The target is a protein from Nitrosomonadales that contains a surface-adhesin protein E-like domain. Its site is mostly a surface of strands, where hydrophobic F57, L67 and Y88 are accompanied by acidic E64 and D66, polar H102 and N104, and the loop residue E106.

Target sequence, possibly one domain of the full protein: MKKLLLILILALMNTNAIAEWTAVKWDHEDGGLTLYVDHATIRKENNRVKMLSLTDFEVIEKNETDLFSSRTQNEFDCEGKKMRQLYYALYSGSMGKGKMEHSNSEHLKWMPVKSGSMEEAMWTIACGKKA

Starting minibinder, 91 residues long: MSTEEKLQELFDKVRALYFEAVAAGAEGDPPKRKEFLAKVYEELADAAHKYRGDPEVRRKAKVAMALVVLEYNFPTMDLEAILRHIREILL

This is the structural model for those sequences.
Amino acid sequence: MKKLLLILILALMNTNAIAEWTAVKWDHEDGGLTLYVDHATIRKENNRVKMLSLTDFEVIEKNETDLFSSRTQNEFDCEGKKMRQLYYALYSGSMGKGKMEHSNSEHLKWMPVKSGSMEEAMWTIACGKKA
Amino acid sequence: MSTEEKLQELFDKVRALYFEAVAAGAEGDPPKRKEFLAKVYEELADAAHKYRGDPEVRRKAKVAMALVVLEYNFPTMDLEAILRHIREILL
Repeated sequence: MKKLLLILILALMNTNAIAEWTAVKWDHEDGGLTLYVDHATIRKENNRVKMLSLTDFEVIEKNETDLFSSRTQNEFDCEGKKMRQLYYALYSGSMGKGKMEHSNSEHLKWMPVKSGSMEEAMWTIACGKKA
Repeated sequence: MSTEEKLQELFDKVRALYFEAVAAGAEGDPPKRKEFLAKVYEELADAAHKYRGDPEVRRKAKVAMALVVLEYNFPTMDLEAILRHIREILL
């Protein structure tokens, strides 16, 4: 009985851990945008790391865009402290829900990760640094 | 004016703001970058209102506005990339 219950709990935990958005805080954070990362999407190859993030802007009081979230895949250069976007998609709903109104998979240029920025918070998580 | 002509007119205004921003040294200057993005947002919002009877112009302007909001708060593109992506959305 205990072994069957443990196996069932582990199976449920594995299923629940597959698609989880974790809220991220950074210096100079404002209340207009909320950043999330999916830790399960972290893929490290040498000094390079890829990770999915989500920006939610449903709570912006003056949002006139009719779009409420963006999913982004970024690549991080951990030693160089640089980041580039690989993909983004814009959604009509919060939390990556609703209609995908636009997407682009152009790999952008590497940009330095600025101190105190949202990019630094993401880089810290992706590269396994301490905040 | 056709939908395509309205969107081209809008992009031409955005492109003019881009050249002004580049000339002002906005690349690598966060306050000037934000000023550029605020001006672009205003042009897009003005077009969405002016052409509100044209659903395609309104839709595309609002998609571009969302990109501007994201780049204003979470910079991931240089100015040229921002212009290129707005062009793709509008045209």

The binder initially met this site with helix 3, helix 4 and the loop between them. Every structure and binding outcome described here was computed, and none was measured. Each design was made from, and compared with, the best design so far.

## Design 1

P30→D replaced a helix 2 proline that had no lasting contact with the target. Predicted affinity was about the same, and the substitution was not kept. The aspartate made no lasting contact either, which probably explains the tolerance, although binder F74 exchanged some packing partners.

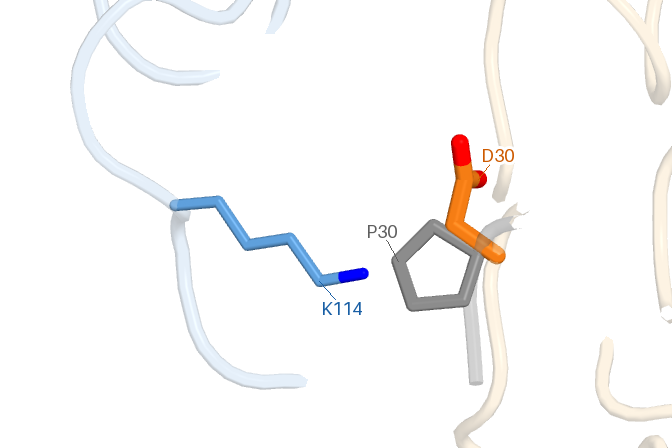
P30→D, with the old side chain in gray, the new one in orange and target K114 in blue. Here and below, any dashes link polar atoms that lie close in one sampled model; a bond that most other predictions lack is treated as absent in the text.

## Design 2

In K62→Q + V63→S + I89→L, the original lysine formed a salt bridge with target D66 and a hydrogen bond to the target E64 backbone. Binder V63 lay against target L67 and H102, and binder I89 also met H102. Predicted affinity was much lower, and the binder could not be placed reliably. Losing both charge and hydrophobic packing may have been responsible.

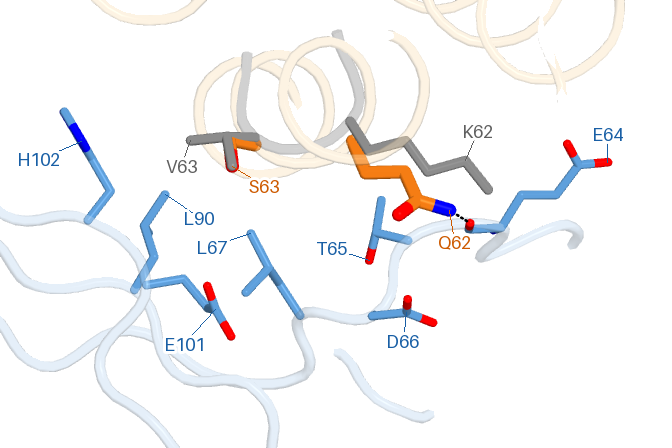
K62→Q + V63→S with target E64, D66, L67 and H102.

## Design 3

Y41→H + V63→I + H85→A changed a tyrosine that grazed the target, the valine against target L67 and H102, and a histidine hydrogen-bonded to target Y88 and E106. This was predicted to weaken binding. Binder I63 kept the valine's partners, but H41 had no stable contact and A85 only brushed target Y88. The lost hydrogen bonds are one plausible cause.

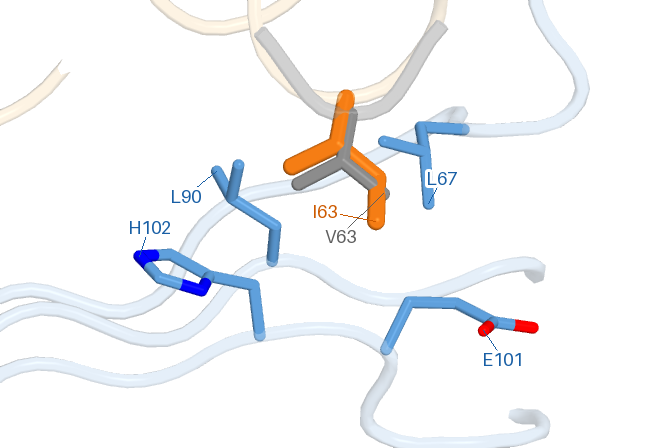
V63→I among target L67, L90, E101 and H102.

## Design 4

K6→R altered a helix 1 residue outside the interface. Predicted affinity hardly moved, so lysine stayed. Arginine preserved the charge and likewise found no target partner.

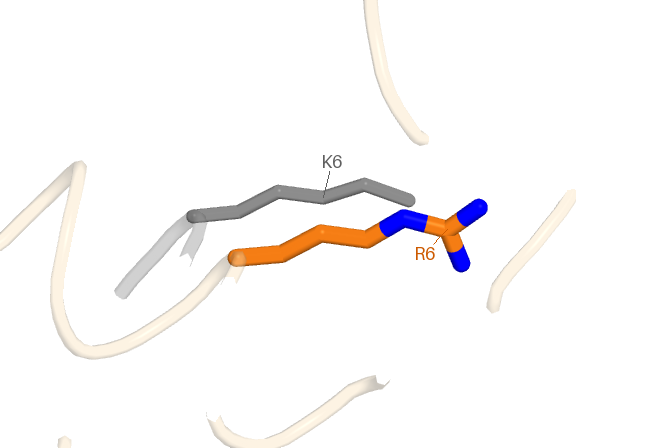
K6→R, with no target residue near enough to draw.

## Design 5

R59→Y replaced a helix 3 arginine that lightly touched target E101. The design was predicted to bind more weakly. Tyrosine hydrogen-bonded to target K99 and E101, but the binder shifted, gaining helix 2 contacts while helix 3 lost contacts with target E64, T65 and L67. The losses may have outweighed the gains.

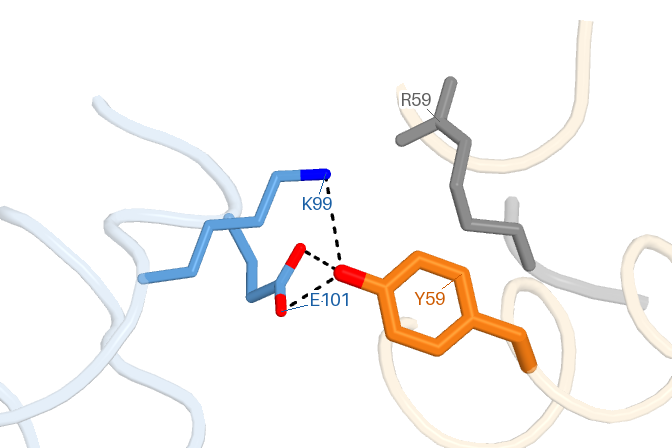
R59→Y beside target K99 and E101.

## Design 6

P30→K + A66→L + E88→K changed the noncontacting proline, a helix 3 alanine against target T65 and L67, and a helix 4 glutamate hydrogen-bonded to target N104. Predicted affinity was far lower. The leucine reached target F57, F68 and L90, and binder K88 paired with target E106, but binder K62 lost its backbone hydrogen bond and packing. The bulkier leucine may have displaced it, though no design isolated this substitution.

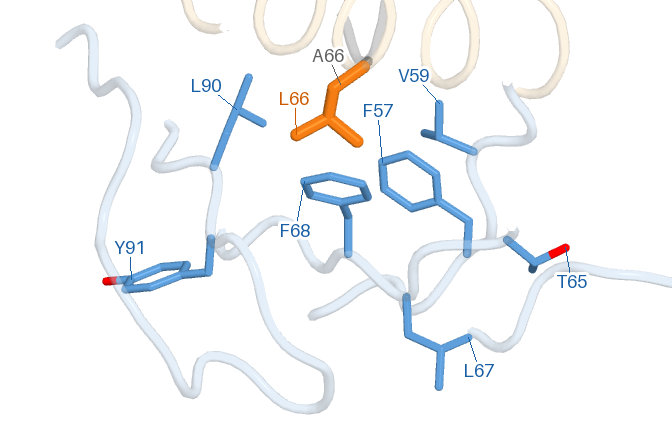
A66→L with target F57, T65, L67, F68 and L90.

## Design 7

D78→W enlarged a loop residue that only skimmed target K109. Predicted binding was essentially unchanged, and aspartate was retained. Tryptophan lay against target K109, M111 and P112 and hydrogen-bonded to the target W110 backbone. The contacts do not explain why this brought no gain.

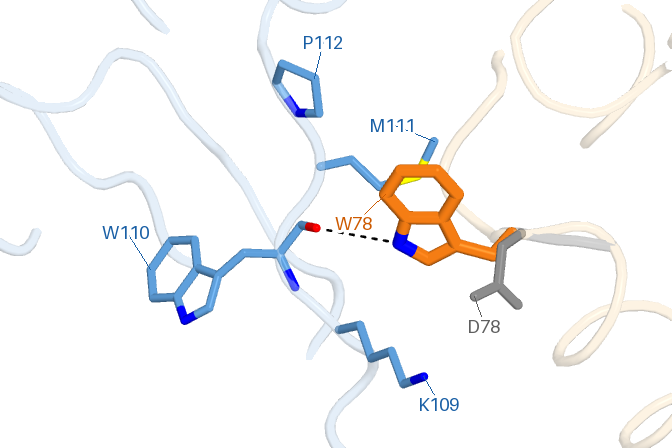
D78→W with target K109, W110, M111 and P112.

## Design 8

A45→N + K62→F + R84→I replaced a helix 2 alanine grazing target E64 and two basic residues paired with target D66 and E106, respectively. The combination was predicted to weaken binding greatly. In a shifted pose, asparagine met target E61, phenylalanine met target V59, E61, D66 and F68, and isoleucine had no lasting partner. Removing positive charges from an acidic site was probably costly.

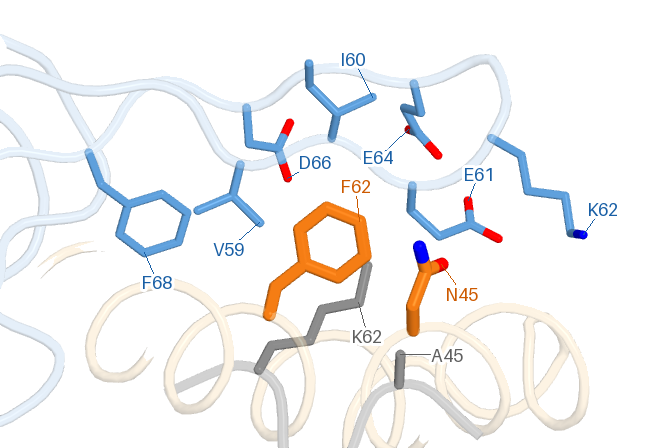
A45→N + K62→F with target V59, E61, E64, D66 and F68.

## Design 9

K62→G + A66→V + N73→P changed helix 3 residues whose target partners included D66, L67 and L33, respectively. Predicted affinity was much lower, and no dependable pose emerged. Glycine and proline both tend to destabilize helices, which may have compounded the loss of the salt bridge.

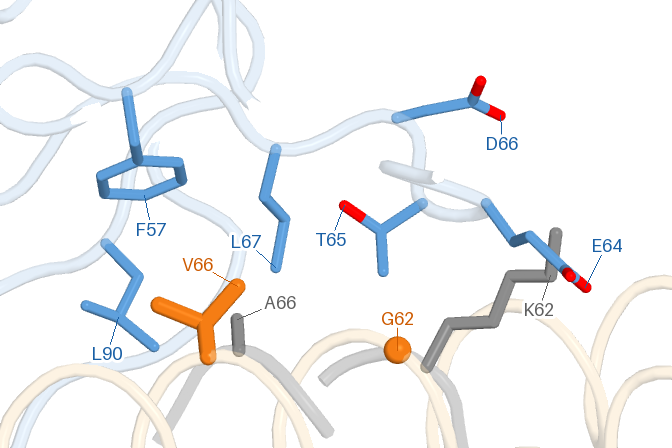
K62→G + A66→V with target F57, E64, T65, D66 and L67.

## Design 10

K62→Y + V63→Q + L70→Y replaced the lysine paired with target D66, the valine against target L67, and a helix 3 leucine resting on target T55, F57 and S70. This design was predicted to bind far more weakly. Its placement was uncertain, so lost charge and crowding by larger, more polar groups are only possible explanations.

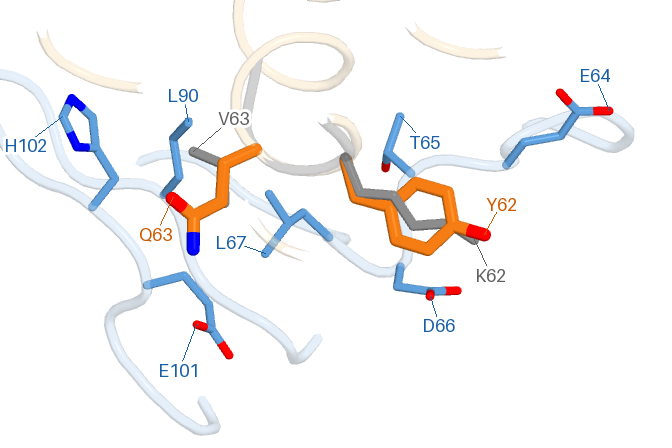
K62→Y + V63→Q laid onto the earlier pose, with target E64, D66, L67 and H102.

## Design 11

In V63→M + M65→N + D78→V, the original valine touched target L67 and H102, the methionine touched target E64 and T65, and the aspartate grazed target K109. Predicted affinity fell steeply. Binder M63 reached target F68, L90, S92 and E101, binder N65 hydrogen-bonded to target E61, and the new valine had no stable contact. The pose shifted, perhaps because helix 3 no longer fitted as before.

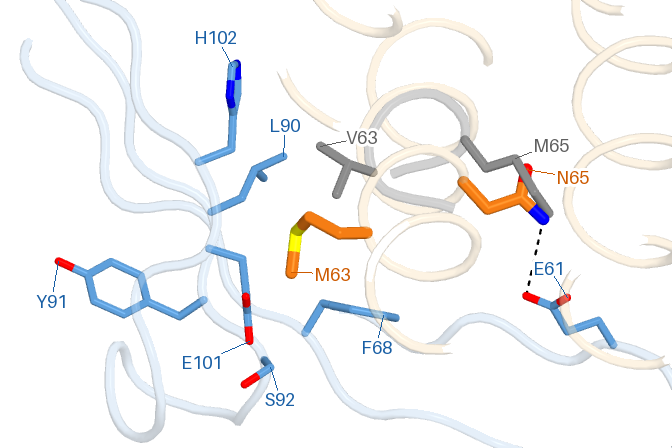
V63→M + M65→N with target E61, F68, L90, S92 and E101.

## Design 12

H85→N replaced the helix 4 histidine hydrogen-bonded to target Y88 and E106. Predicted affinity stayed level, and histidine was kept. Asparagine hydrogen-bonded to target Y88 and N104, suggesting that another polar side chain could do a similar job.

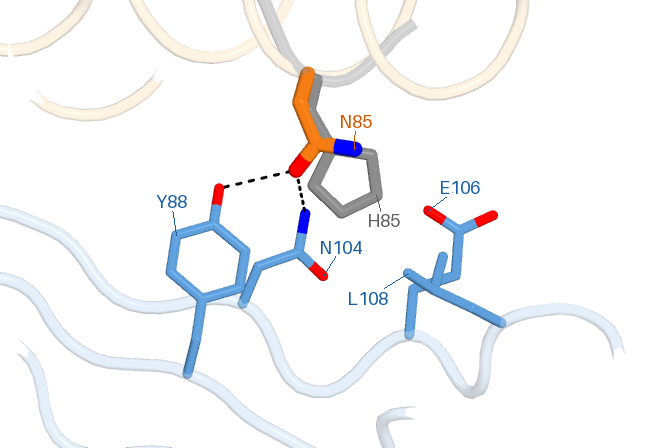
H85→N among target Y88, N104, E106 and L108.

## Design 13

K62→R changed only the lysine that engaged target E64, T65 and D66. It was predicted to weaken binding. Arginine kept the salt bridge, backbone hydrogen bond and packing, so the contacts do not explain the loss. Positive charge alone was apparently insufficient.

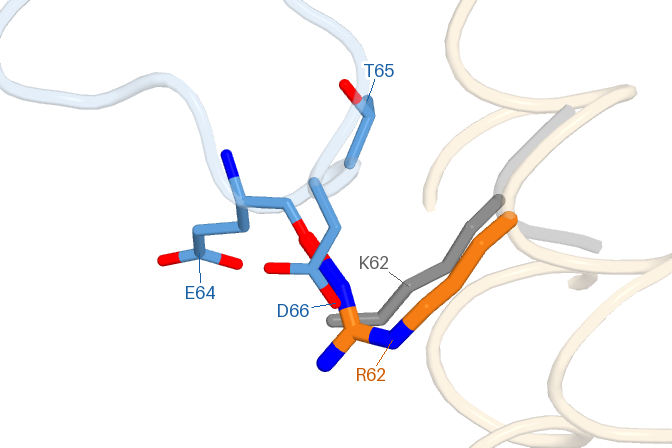
K62→R beside target E64, T65 and D66.

## Design 14

K62→Q + L70→I + M77→F altered that lysine, the leucine on target T55, F57 and S70, and a loop methionine against target Y88 and L108. Predicted affinity was far lower. Phenylalanine kept the methionine's partners, but glutamine reduced the salt bridge to a hydrogen bond, and isoleucine retained only target F57. Binder T76 also lost its hydrogen bond to target Q85. These losses may have added up.

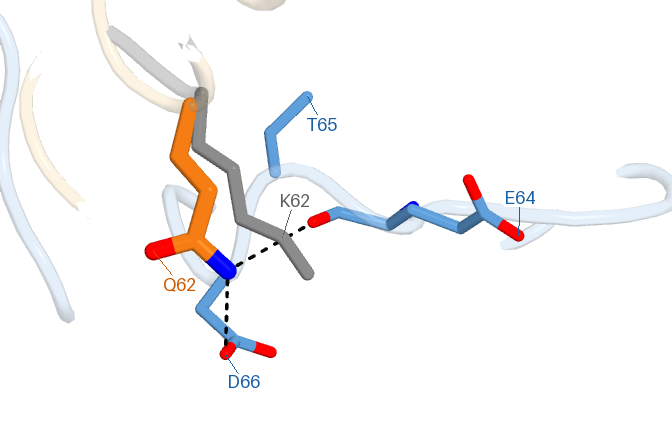
K62→Q beside target E64, T65 and D66.

## Design 15

N73→M replaced a polar helix 3 residue lying against target L33. The design was predicted to bind much more tightly and displaced the starting sequence as the best design so far. Methionine also touched target L33, and its hydrophobic side chain probably suited that leucine better.

The binder shifted, gaining contacts with target I60 and E61 while giving up some with target E64, T65 and L67. Designs 5, 8 and 11 had also reached target I60, so that movement alone seems unlikely to explain the gain.

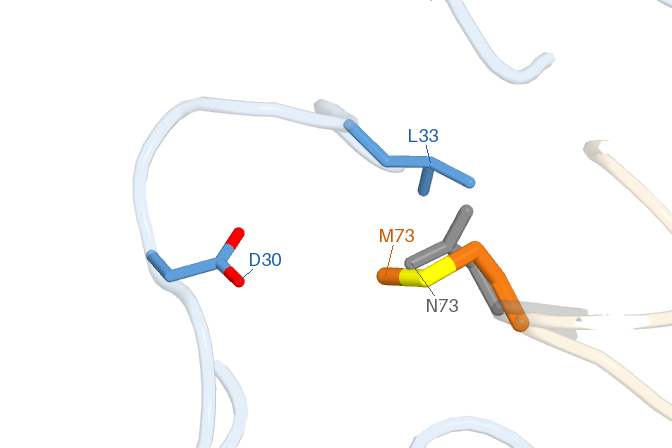
N73→M with target D30 and L33.

## Design 16

With M73 carried forward, H49→Y changed a helix 2 histidine that now lay against target K62. Predicted affinity was similar, and the substitution was not adopted. Tyrosine touched the same residue, one ring apparently standing in for another.

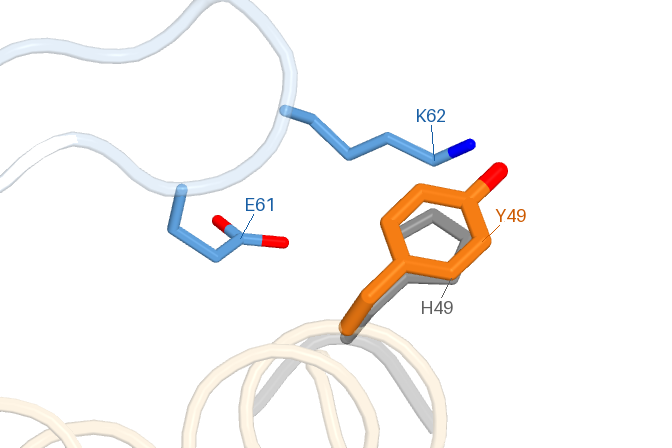
H49→Y beside target E61 and K62.

## Design 17

H49→Y + P75→N + E88→Y changed that histidine, a loop proline grazing target M111 and E119, and the glutamate hydrogen-bonded to target N104. Predicted affinity was higher, and all three substitutions were carried forward.

The backbones of binder Y49 and N75 hydrogen-bonded to target E61 and E119, respectively. Binder Y88 rested on target N104 and hydrogen-bonded to target E106. Replacing proline frees a backbone NH, which may have helped, but no single substitution can take the credit.

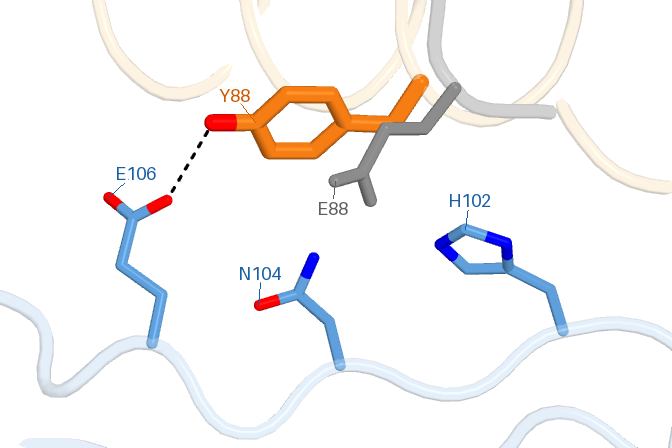
E88→Y with target H102, N104 and E106.

## Design 18

Y49→E + V69→I + H85→I replaced the tyrosine at target E61 and K62, a helix 3 valine on target F57, and the histidine bonded to target Y88 and E106. Much weaker binding was predicted. Binder E49 had no lasting contact, I69 only brushed the target, and I85 traded hydrogen bonds for packing against target L108. Repulsion between the new glutamate and target E61 may also have contributed.

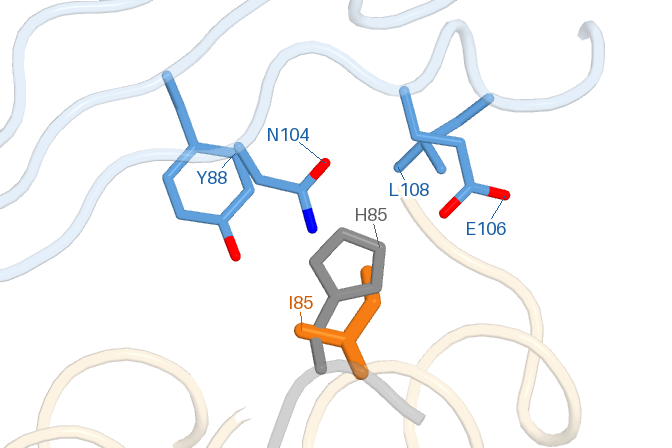
H85→I among target Y88, N104, E106 and L108.

## Design 19

P30→D + N75→Y + Y88→E changed the noncontacting proline, the asparagine bonded to target E119, and the tyrosine at target N104 and E106. Predicted affinity barely changed, and the substitutions were not kept. Binder Y75 preserved the backbone bond and touched target M111, while binder E88 met target H102 and hydrogen-bonded to target N104. The backbone at position 75 may therefore have mattered more than its side chain.

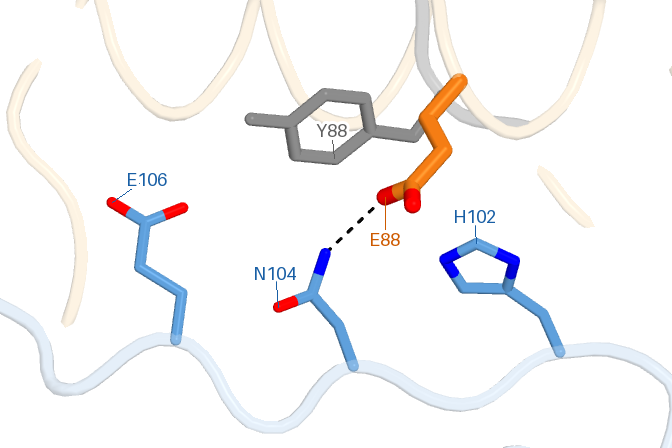
Y88→E with target H102, N104 and E106.

## What the predictions favored

Design 17 was the best overall, carrying H49→Y + N73→M + P75→N + E88→Y, with much higher predicted affinity than the start and a confidently modelled interface.

Final sequence: MSTEEKLQELFDKVRALYFEAVAAGAEGDPPKRKEFLAKVYEELADAAYKYRGDPEVRRKAKVAMALVVLEYMFNTMDLEAILRHIRYILL

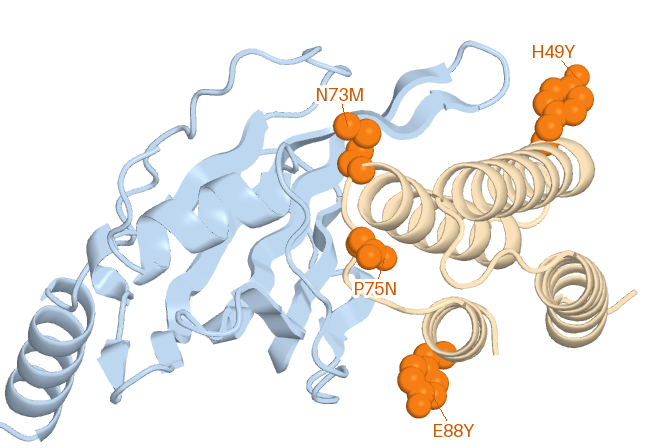
The final complex, with the target pale blue, the binder pale orange and substituted side chains as orange spheres.

The predictions favored a hydrophobic face on binder helix 3 and the following loop: A66, V69 and L70 against target F57, L67 and M77 against target Y88, and F74 against target M118 and M122. The clearest single gain came from methionine at binder position 73, beside target L33.

Around this face, they favored positive and polar side chains. Binder R58, R59, K62 and R84 paired with target acids, and lysine was preferred even to arginine at position 62. Position 85 suited a hydrogen-bonding histidine or asparagine. Binder Y41 and the backbones at 49 and 75 supplied further hydrogen bonds, while positions 6, 30 and 78 tolerated the single substitutions tried.

The predictions argued against replacing binder K62 or putting tyrosine at 59. Less certainly, because the substitutions came in combinations, they disfavored reshaping V63, A66 or L70, making position 85 nonpolar, and putting glycine or proline into helix 3.